Side-chain swaps in a minibinder against a bacterial flavodoxin-like protein

A lone tyrosine stands out at this binding site, on a loop amid a surface rich in small polar residues and acidic side chains. The target is a bacterial flavodoxin-like domain-containing protein, possibly just one domain of it, and the binder is a 77-residue, three-helix minibinder. All structures and binding effects here are computed rather than measured, so they may be mistaken.

Target sequence: MNFVILYGTESGNAETVADDLVDELSADNDVQSIDMTDVELDTLTADAFYLVVCSTHGDGGLPASAVPFAEVLDAEQPDLTGIRYAMFGLGDSSYETYSRGSERIDERLTALGATRVGDYGRHDASDGSLPNDTALEWVRNLVAGLDADADADADLDDVAAVAR

Starting binder: SYEEELREYLRFRLEVQRRWLEYRLRRARARRGEEGGEEAVRRAEEQLARAEELMRQYEEGGDPERILAELRREFQV

The two are predicted to dock like this:
Amino acid sequence: MNFVILYGTESGNAETVADDLVDELSADNDVQSIDMTDVELDTLTADAFYLVVCSTHGDGGLPASAVPFAEVLDAEQPDLTGIRYAMFGLGDSSYETYSRGSERIDERLTALGATRVGDYGRHDASDGSLPNDTALEWVRNLVAGLDADADADADLDDVAAVAR
Amino acid sequence: SYEEELREYLRFRLEVQRRWLEYRLRRARARRGEEGGEEAVRRAEEQLARAEELMRQYEEGGDPERILAELRREFQV
């Protein structure tokens, strides 16, 4: 499968999570990561599955590297129909604005027609887990769900062939 | 008490932050040979040193509300 990780970071935490996701997925897939500040909208393609990893900065704001991406989405209003993504947010539940930074990206992508797949992954700095442990568990569950959907389609084809 | 619970929570947050920054430094060191790798190592070393300074202030009996506020501000996700 072809995965593209888009990360939005303030302090480097989301970037490090993205690096760990690349390492996790690269054994069986084509994987790359791109800082949101560097994303070119005309390169978004339905041939990739996107993993969007974004932190929350300040009072529910976007991290610095996500700001240019959000601005370009707002200005250009691209049609993202056919784009599939999964969402992972870094936050701290000691703030009311917990995962709002990543939610601001999620809302934009969905409003422009992209389809969020799987559970919204969230890491909470206040609970004692490390961000990469949470993200790795989340991506393993996500990939297992994607593989099960592909296997179910193949199994239906196999059942139909046998029944003939 | 509130004060005892706050100090326990602060110690917990400081320890988790240090472990994460140690991990990030280890990752940066493994990628030192890449473009920008030396700066990434230096940045990770500085971040870890700052977290260790807050831990030292905690160990010296510093005000736990102040230290927790600094931890949250300096190490936002």

In the starting model, binder helix 1 lies along the target helix carrying Thr16, Asp19, Asp20 and Asp23, while the binder's C-terminal end reaches the target loops around Ser55 and Tyr95. Each trial modifies the parent sequence, meaning the best design so far. Target residues are always labelled as such, and all others belong to the binder.

1. Tyr23Phe, in helix 1, gives a large predicted loss. Tyr23 hydrogen-bonds to target Asp20 and rests against target Asn132, whereas the variant cannot be placed reliably on the target. Phenylalanine keeps the ring and lacks only the hydroxyl, which suggests that donating a hydrogen bond to the carboxylate matters here.

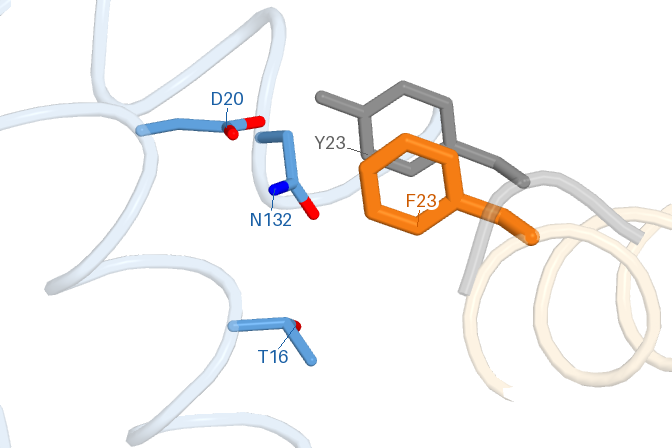
Tyr23Phe beside target Thr16, Asp20 and Asn132, with the old side chain gray, the new one orange and target residues blue. Only one of the repeated predictions is pictured each time, with dashes for its possible hydrogen bonds; the text goes by what most predictions agree on, which may be fewer bonds.

2. Tyr23Thr/Arg24Asn ranks far worse. In the parent sequence, Arg24 hydrogen-bonds to the target's Asn13, Thr16 and Ser11 backbone, next to where Tyr23 holds target Asp20. The variant has no dependable binding mode. Both new side chains are polar but probably too short to reach the old partners.

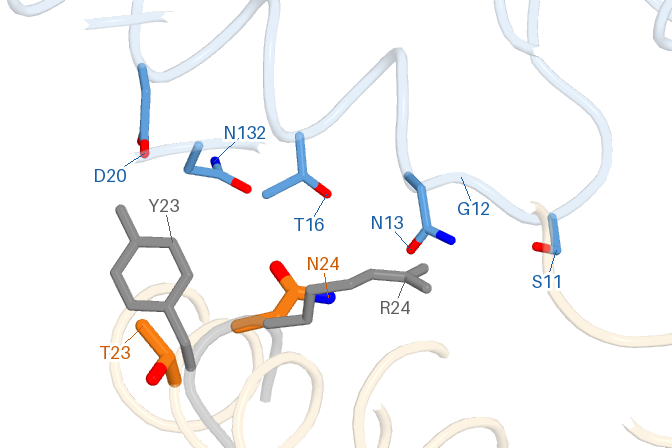
Tyr23Thr/Arg24Asn with target Ser11, Asn13, Thr16, Asp20 and Asn132.

3. With Tyr23Arg/Val77Arg, predicted binding is much weaker. The terminal Val77 sits against target Ser55, Leu90 and Gly91, where arginine may be too bulky. Arginine at 23 could in principle pair with target Asp20, but the complex is too uncertain to show this, and either swap could be responsible.

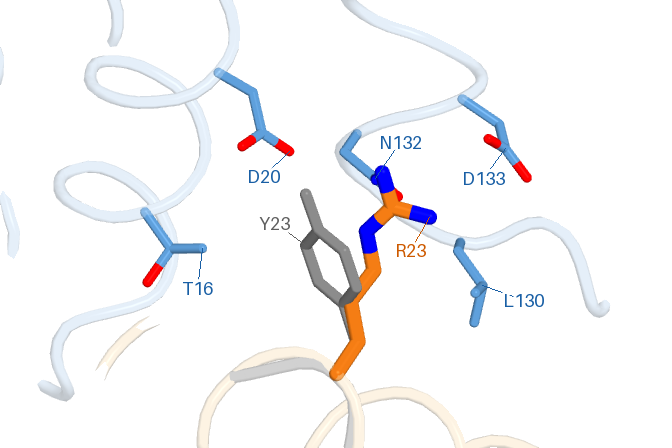
Tyr23Arg, laid onto the earlier design's pose, near target Thr16, Asp20 and Asn132.

4. Predicted affinity is lower for Arg24Glu alone. No trustworthy arrangement replaces the arginine's hydrogen bonds to target Ser11, Asn13 and Thr16. Glutamate is shorter, cannot donate those bonds and brings negative charge toward an acidic surface, any of which could explain the loss.

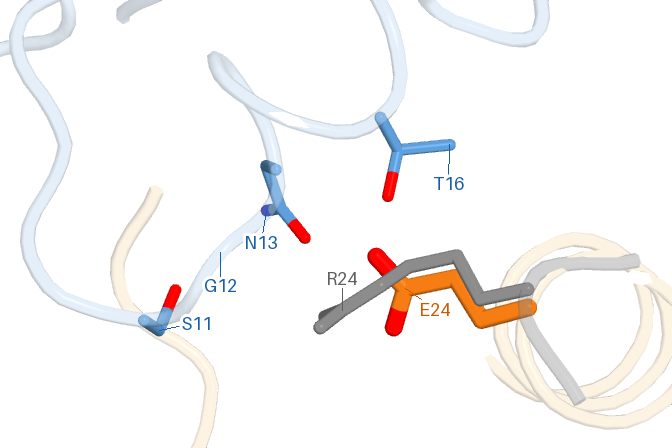
Arg24Glu with target Ser11, Gly12, Asn13 and Thr16.

5. Gln76Val, at the end of helix 3, is predicted to bind more weakly. Gln76 hydrogen-bonds to the target's His57 and Gly58 backbone, while the variant's placement is unresolved. A short, branched, nonpolar side chain seems poorly suited to this polar loop.

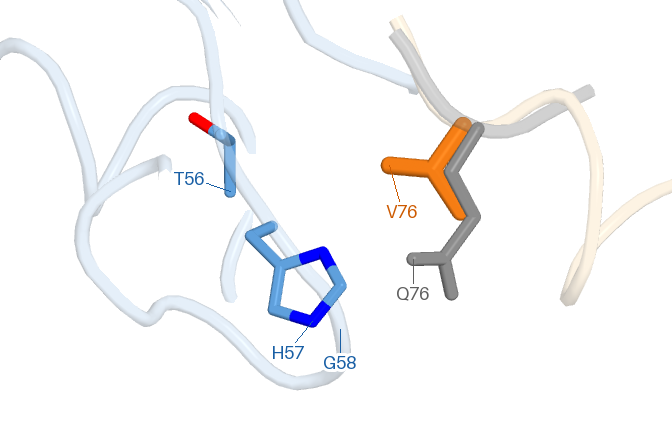
Gln76Val beside target Thr56, His57 and Gly58.

6. Tyr9Glu/Phe12Tyr/Arg72His ranks worse. Early in helix 1, Tyr9 grazes target Ser126 and Phe12 covers target Asp127 and Gly128, while Arg72 in helix 3 engages target Ser94 and Tyr95. The variant does not dock convincingly. Repulsion between Glu9 and the acidic target is plausible, but the three effects cannot be separated.

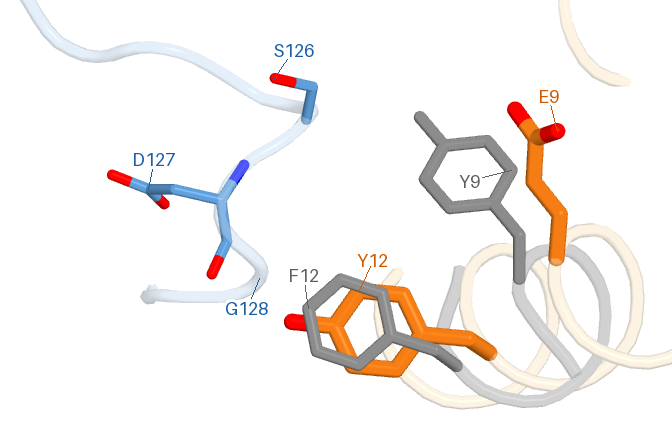
Tyr9Glu/Phe12Tyr near target Ser126, Asp127 and Gly128.

7. Val77Ser brings a predicted gain and joins the parent sequence. Serine keeps the backbone hydrogen bond to target Ser55 but gives up valine's packing. Elsewhere, Arg43 in helix 2 gains a salt bridge to target Glu15, and Gln76 trades its bond to target His57 for contact with target Tyr95. A small polar residue may let the tail settle more comfortably among these loops.

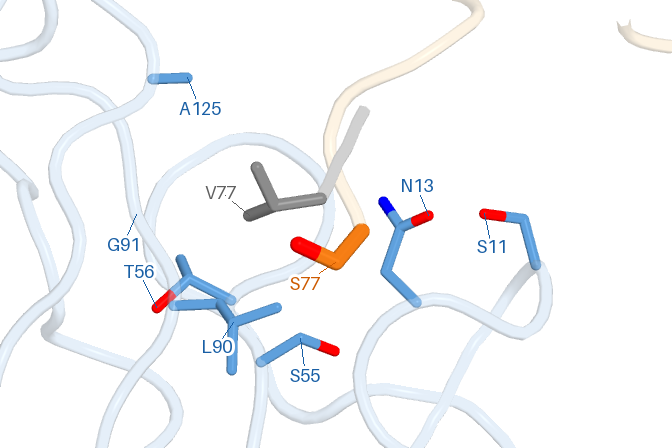
Val77Ser among target Ser11, Asn13, Ser55, Leu90 and Gly91.

8. Arg19Glu/Arg73Ile is predicted to bind much more tightly, and both swaps carry forward. Glu19 in helix 1 lies against target Leu130, which arginine only brushes, while position 73 stays marginal to target Tyr95. The Arg72 backbone now bonds to that tyrosine and Gln76 nestles against target His57 and Gly58, although Arg24 loses its bond to target Thr16. These modest shifts do not fully explain so large a gain, and neither swap can take sole credit.

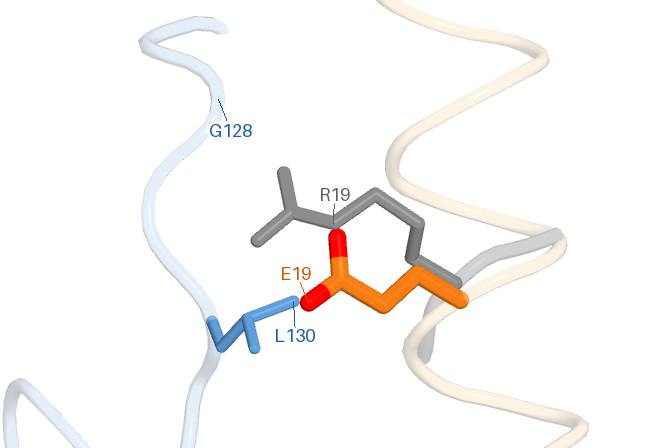
Arg19Glu next to target Gly128 and Leu130.

9. Glu19Ser/Arg43Gln produces a large predicted loss. Glu19 touches target Leu130 and Arg43 touches target Ser11, but neither replacement keeps a steady contact. Hydrogen bonds from Tyr9 to target Ser126 and from the Arg72 backbone to target Tyr95 also disappear. Removing positive charge near target Glu15 may contribute.

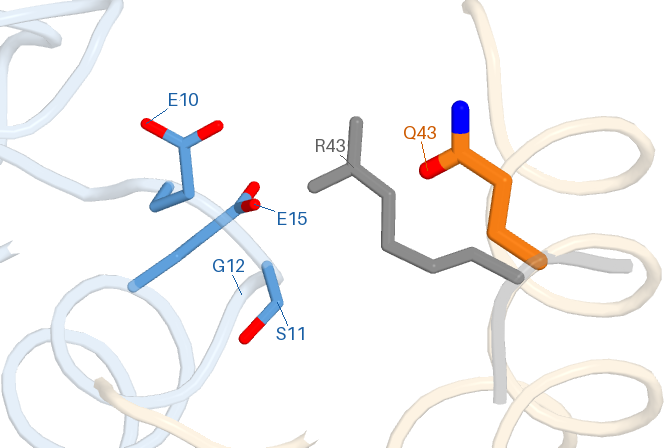
Arg43Gln with target Glu10, Ser11, Gly12 and Glu15.

10. Predicted affinity is higher with Ile73Arg/Glu74Met/Phe75Ser, which becomes the parent sequence. The restored Arg73 hydrogen-bonds through its backbone to target Tyr95, and Met74 does likewise to target Asn13, where Glu74 has no lasting contact. Position 75 remains peripheral, Gln76 gains a main-chain bond with target Thr56, and helix 1 loses some packing. Together the swaps appear to reseat the backbone of helix 3.

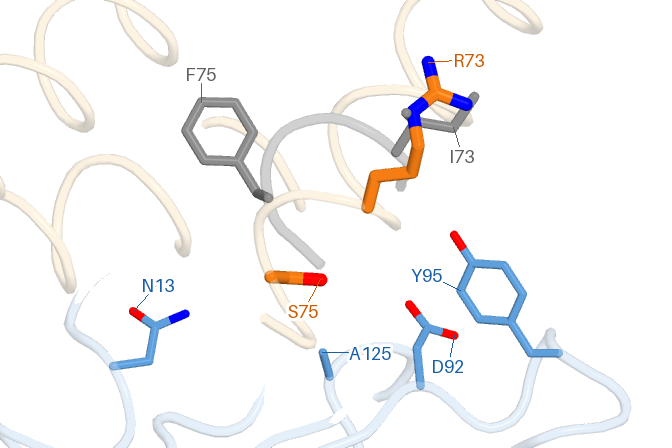
Ile73Arg/Phe75Ser near target Asn13, Asp92, Tyr95 and Ala125.

11. Arg13Tyr/Arg24Gln ranks far worse. In helix 1, Tyr13 offers target Asp92 a neutral hydrogen bond in place of a salt bridge. Gln24 bonds to target Gly12, Asn13 and Thr16 but misses the target's Ser11 backbone. Since hydrogen bonding largely survives, the loss of positive charge is a likely cause.

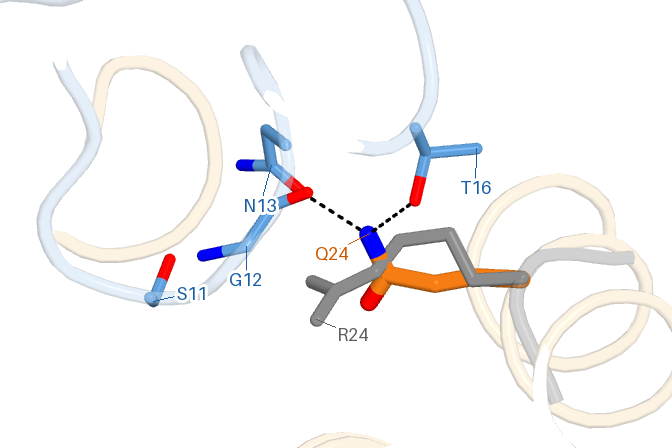
Arg24Gln beside target Ser11, Gly12, Asn13 and Thr16.

12. For Val16Gln/Gln76Leu/Ser77Val, predicted binding is far weaker. Val16 in helix 1 fits against target Gly128, Gln76 bonds to target Thr56 and Gly58, and Ser77 bonds to target Glu10, Ser55 and His57. The variant yields no credible complex. A nonpolar tail is probably unfavorable, in line with trials 5 and 7, while the effect at 16 stays unknown.

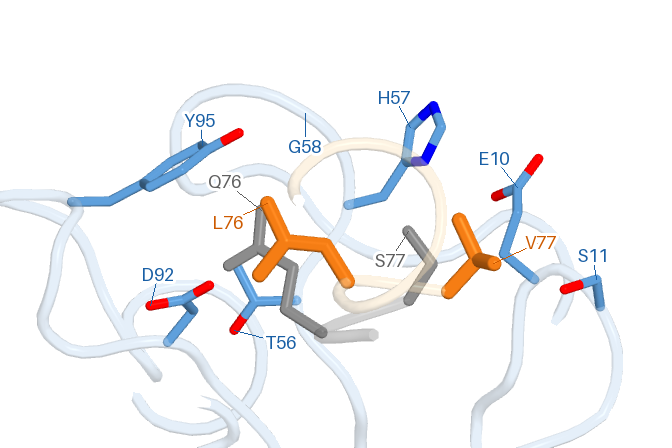
Gln76Leu/Ser77Val among target Glu10, Thr56, His57, Gly58 and Tyr95.

13. Tyr9Asn/Tyr23Trp/Arg31Phe has much lower predicted affinity. Along helix 1, the original residues supply hydrogen bonds to target Ser126 and Asp20 and, from Arg31, salt bridges to target Glu15 and Asp19. Phenylalanine cannot form salt bridges and tryptophan may misplace the donor at 23, but the variant's geometry is too doubtful to check.

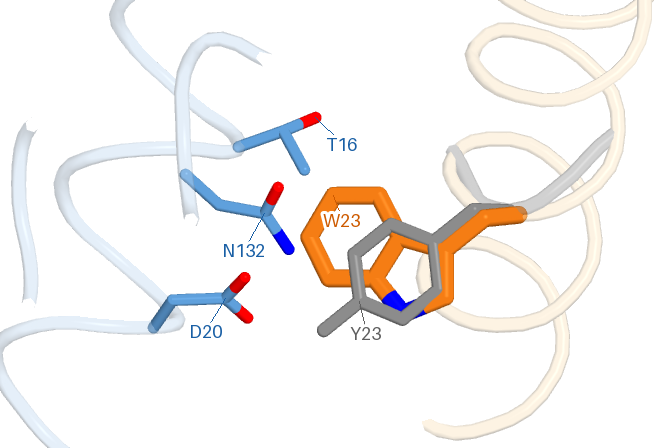
Tyr23Trp, laid onto the earlier design's pose, with target Thr16, Asp20 and Asn132.

14. A large predicted loss follows Glu19Ser/Arg27Tyr/Arg72Lys. Arg27 in helix 1 forms salt bridges with target Asp20 and Asp23, whereas Tyr27 makes neutral hydrogen bonds to the target's Asp23 and Asp19 backbone. Lys72 keeps most of arginine's contacts and Glu19 is already marginal, so the missing charge at 27 is the leading suspect.

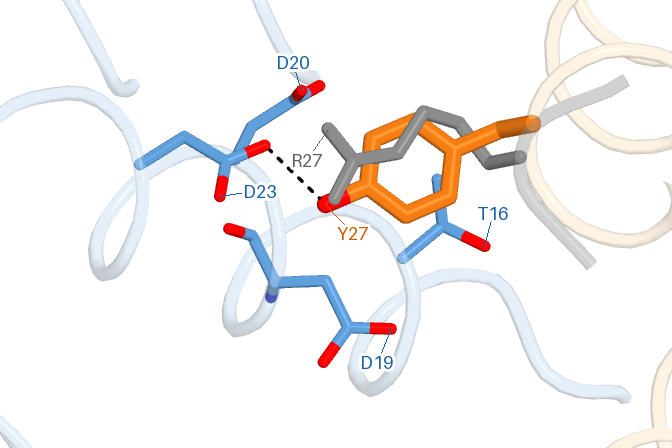
Arg27Tyr facing target Thr16, Asp19, Asp20 and Asp23.

15. Phe12Leu/Arg13Lys/Ser77Asp is predicted to bind far more weakly. Leu12 loses the ring's contact with target Gly128, and Tyr9 releases target Ser126, though Lys13 preserves the salt bridge to target Asp92. Asp77 actually builds a richer hydrogen-bond network, involving target Thr9, Ser11, Asn13 and Ser55. Burying its charge may cost more than those bonds repay, or the damage may lie in helix 1.

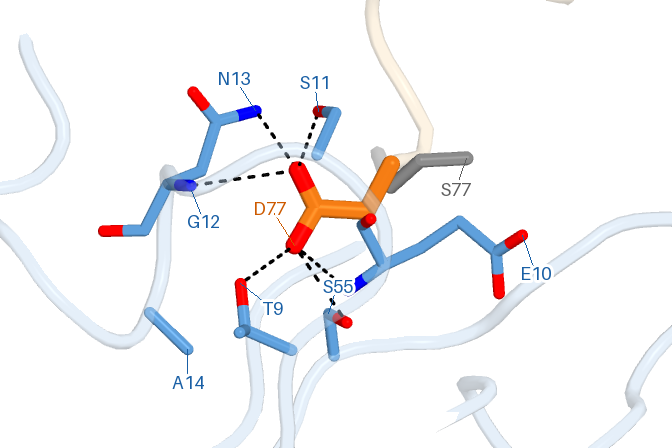
Ser77Asp among target Thr9, Glu10, Ser11, Asn13 and Ser55.

16. Glu19Leu/Ala40Arg ranks about the same, so the parent sequence stays. Unlike alanine, Arg40 in helix 2 reaches target Glu15 and forms a salt bridge, while Leu19 loses a faint contact with target Leu130. The new bridge may add little because Arg31 and Arg43 already pair with that glutamate.

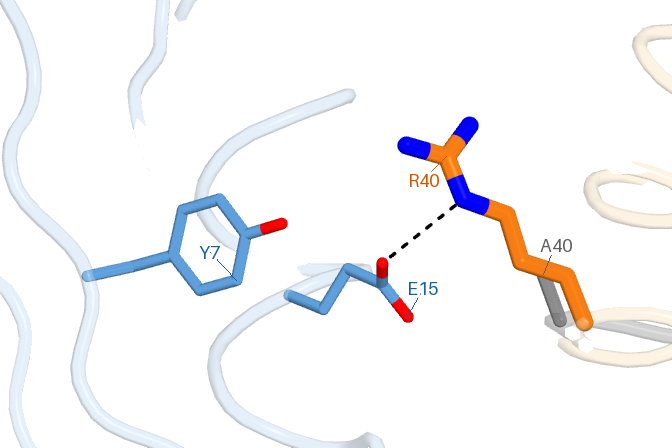
Ala40Arg near target Tyr7 and Glu15.

17. With Arg24His/Gln47Met, predicted affinity is much lower. His24 bonds to target Ser11 and Thr16 but lacks arginine's bond to target Asn13, which the Met74 backbone also releases. Met47 in helix 2 touches target Ser11 just as glutamine does. This points tentatively to position 24, where histidine is shorter and mostly uncharged.

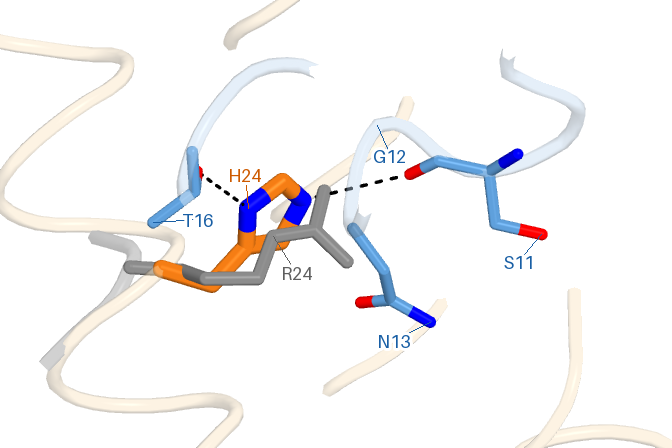
Arg24His with target Ser11, Gly12, Asn13 and Thr16.

18. Tyr23Lys/Arg27Lys/Gln76Tyr ranks far worse. The swaps replace the residues holding target Asp20 and Asp23 and the glutamine fitted against target Thr56, Gly91 and Tyr95, and no reliable bound structure emerges. Lysine's charge may not substitute for the shapes of tyrosine and arginine, and a ring at 76 may crowd the loops.

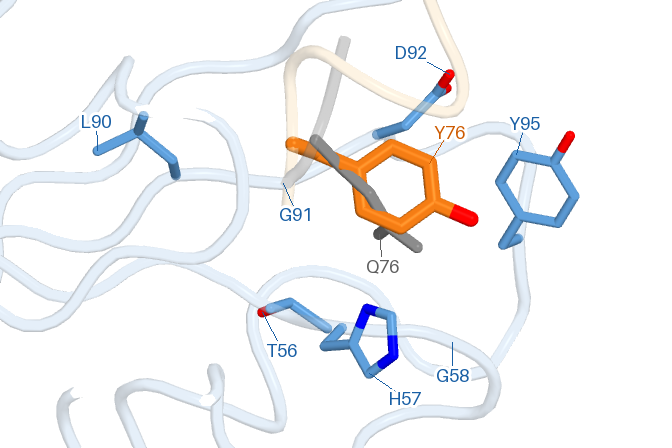
Gln76Tyr among target Thr56, His57, Gly58, Gly91 and Tyr95.

The best design overall comes from trial 10. It differs from the start by Arg19Glu/Glu74Met/Phe75Ser/Val77Ser, ranks far better, and has a confidently predicted interface.

Final binder: SYEEELREYLRFRLEVQREWLEYRLRRARARRGEEGGEEAVRRAEEQLARAEELMRQYEEGGDPERILAELRRMSQS

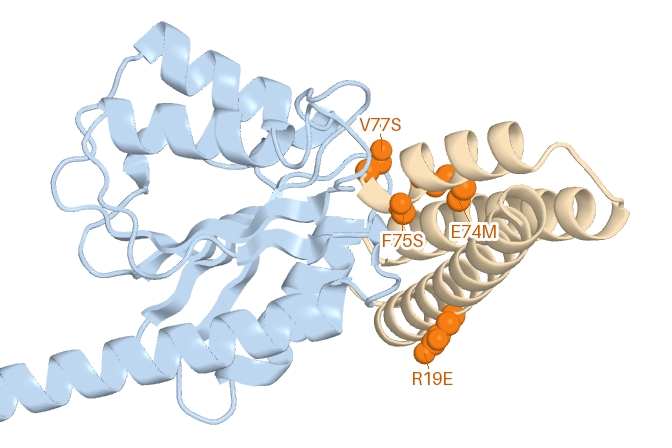
The final complex, with the target pale blue, the binder pale orange and side chains that differ from the start as orange spheres.

The predictions favor a binder that meets this acidic target with well-placed arginines: Arg13 for target Asp92, Arg27 for target Asp20 and Asp23, Arg31 for target Glu15 and Asp19, and Arg43 for target Glu15. Support for these comes from combined swaps. Single swaps make a clearer case for Tyr23, whose hydroxyl meets target Asp20, and for Arg24, a long, positive donor to target Ser11 and Asn13. Phe12 and Val16 provide nonpolar cover for target Gly128. Trp20 lies against target Thr16, Val17, Pro131 and Asn132, though no trial tests it.

At the C-terminus, the models prefer glutamine at 76 and a small, neutral, polar serine at 77, with Arg72 against target Tyr95 and the nearby binder backbone hydrogen-bonding to the target. They argue against nonpolar residues at 76 and 77, against replacing Tyr23, and against neutralizing or reversing the charge of the interface arginines. Extra contacts alone are a poor guide, since neither the variant with an added salt bridge at 40 nor the one with a denser network at 77 improves predicted binding.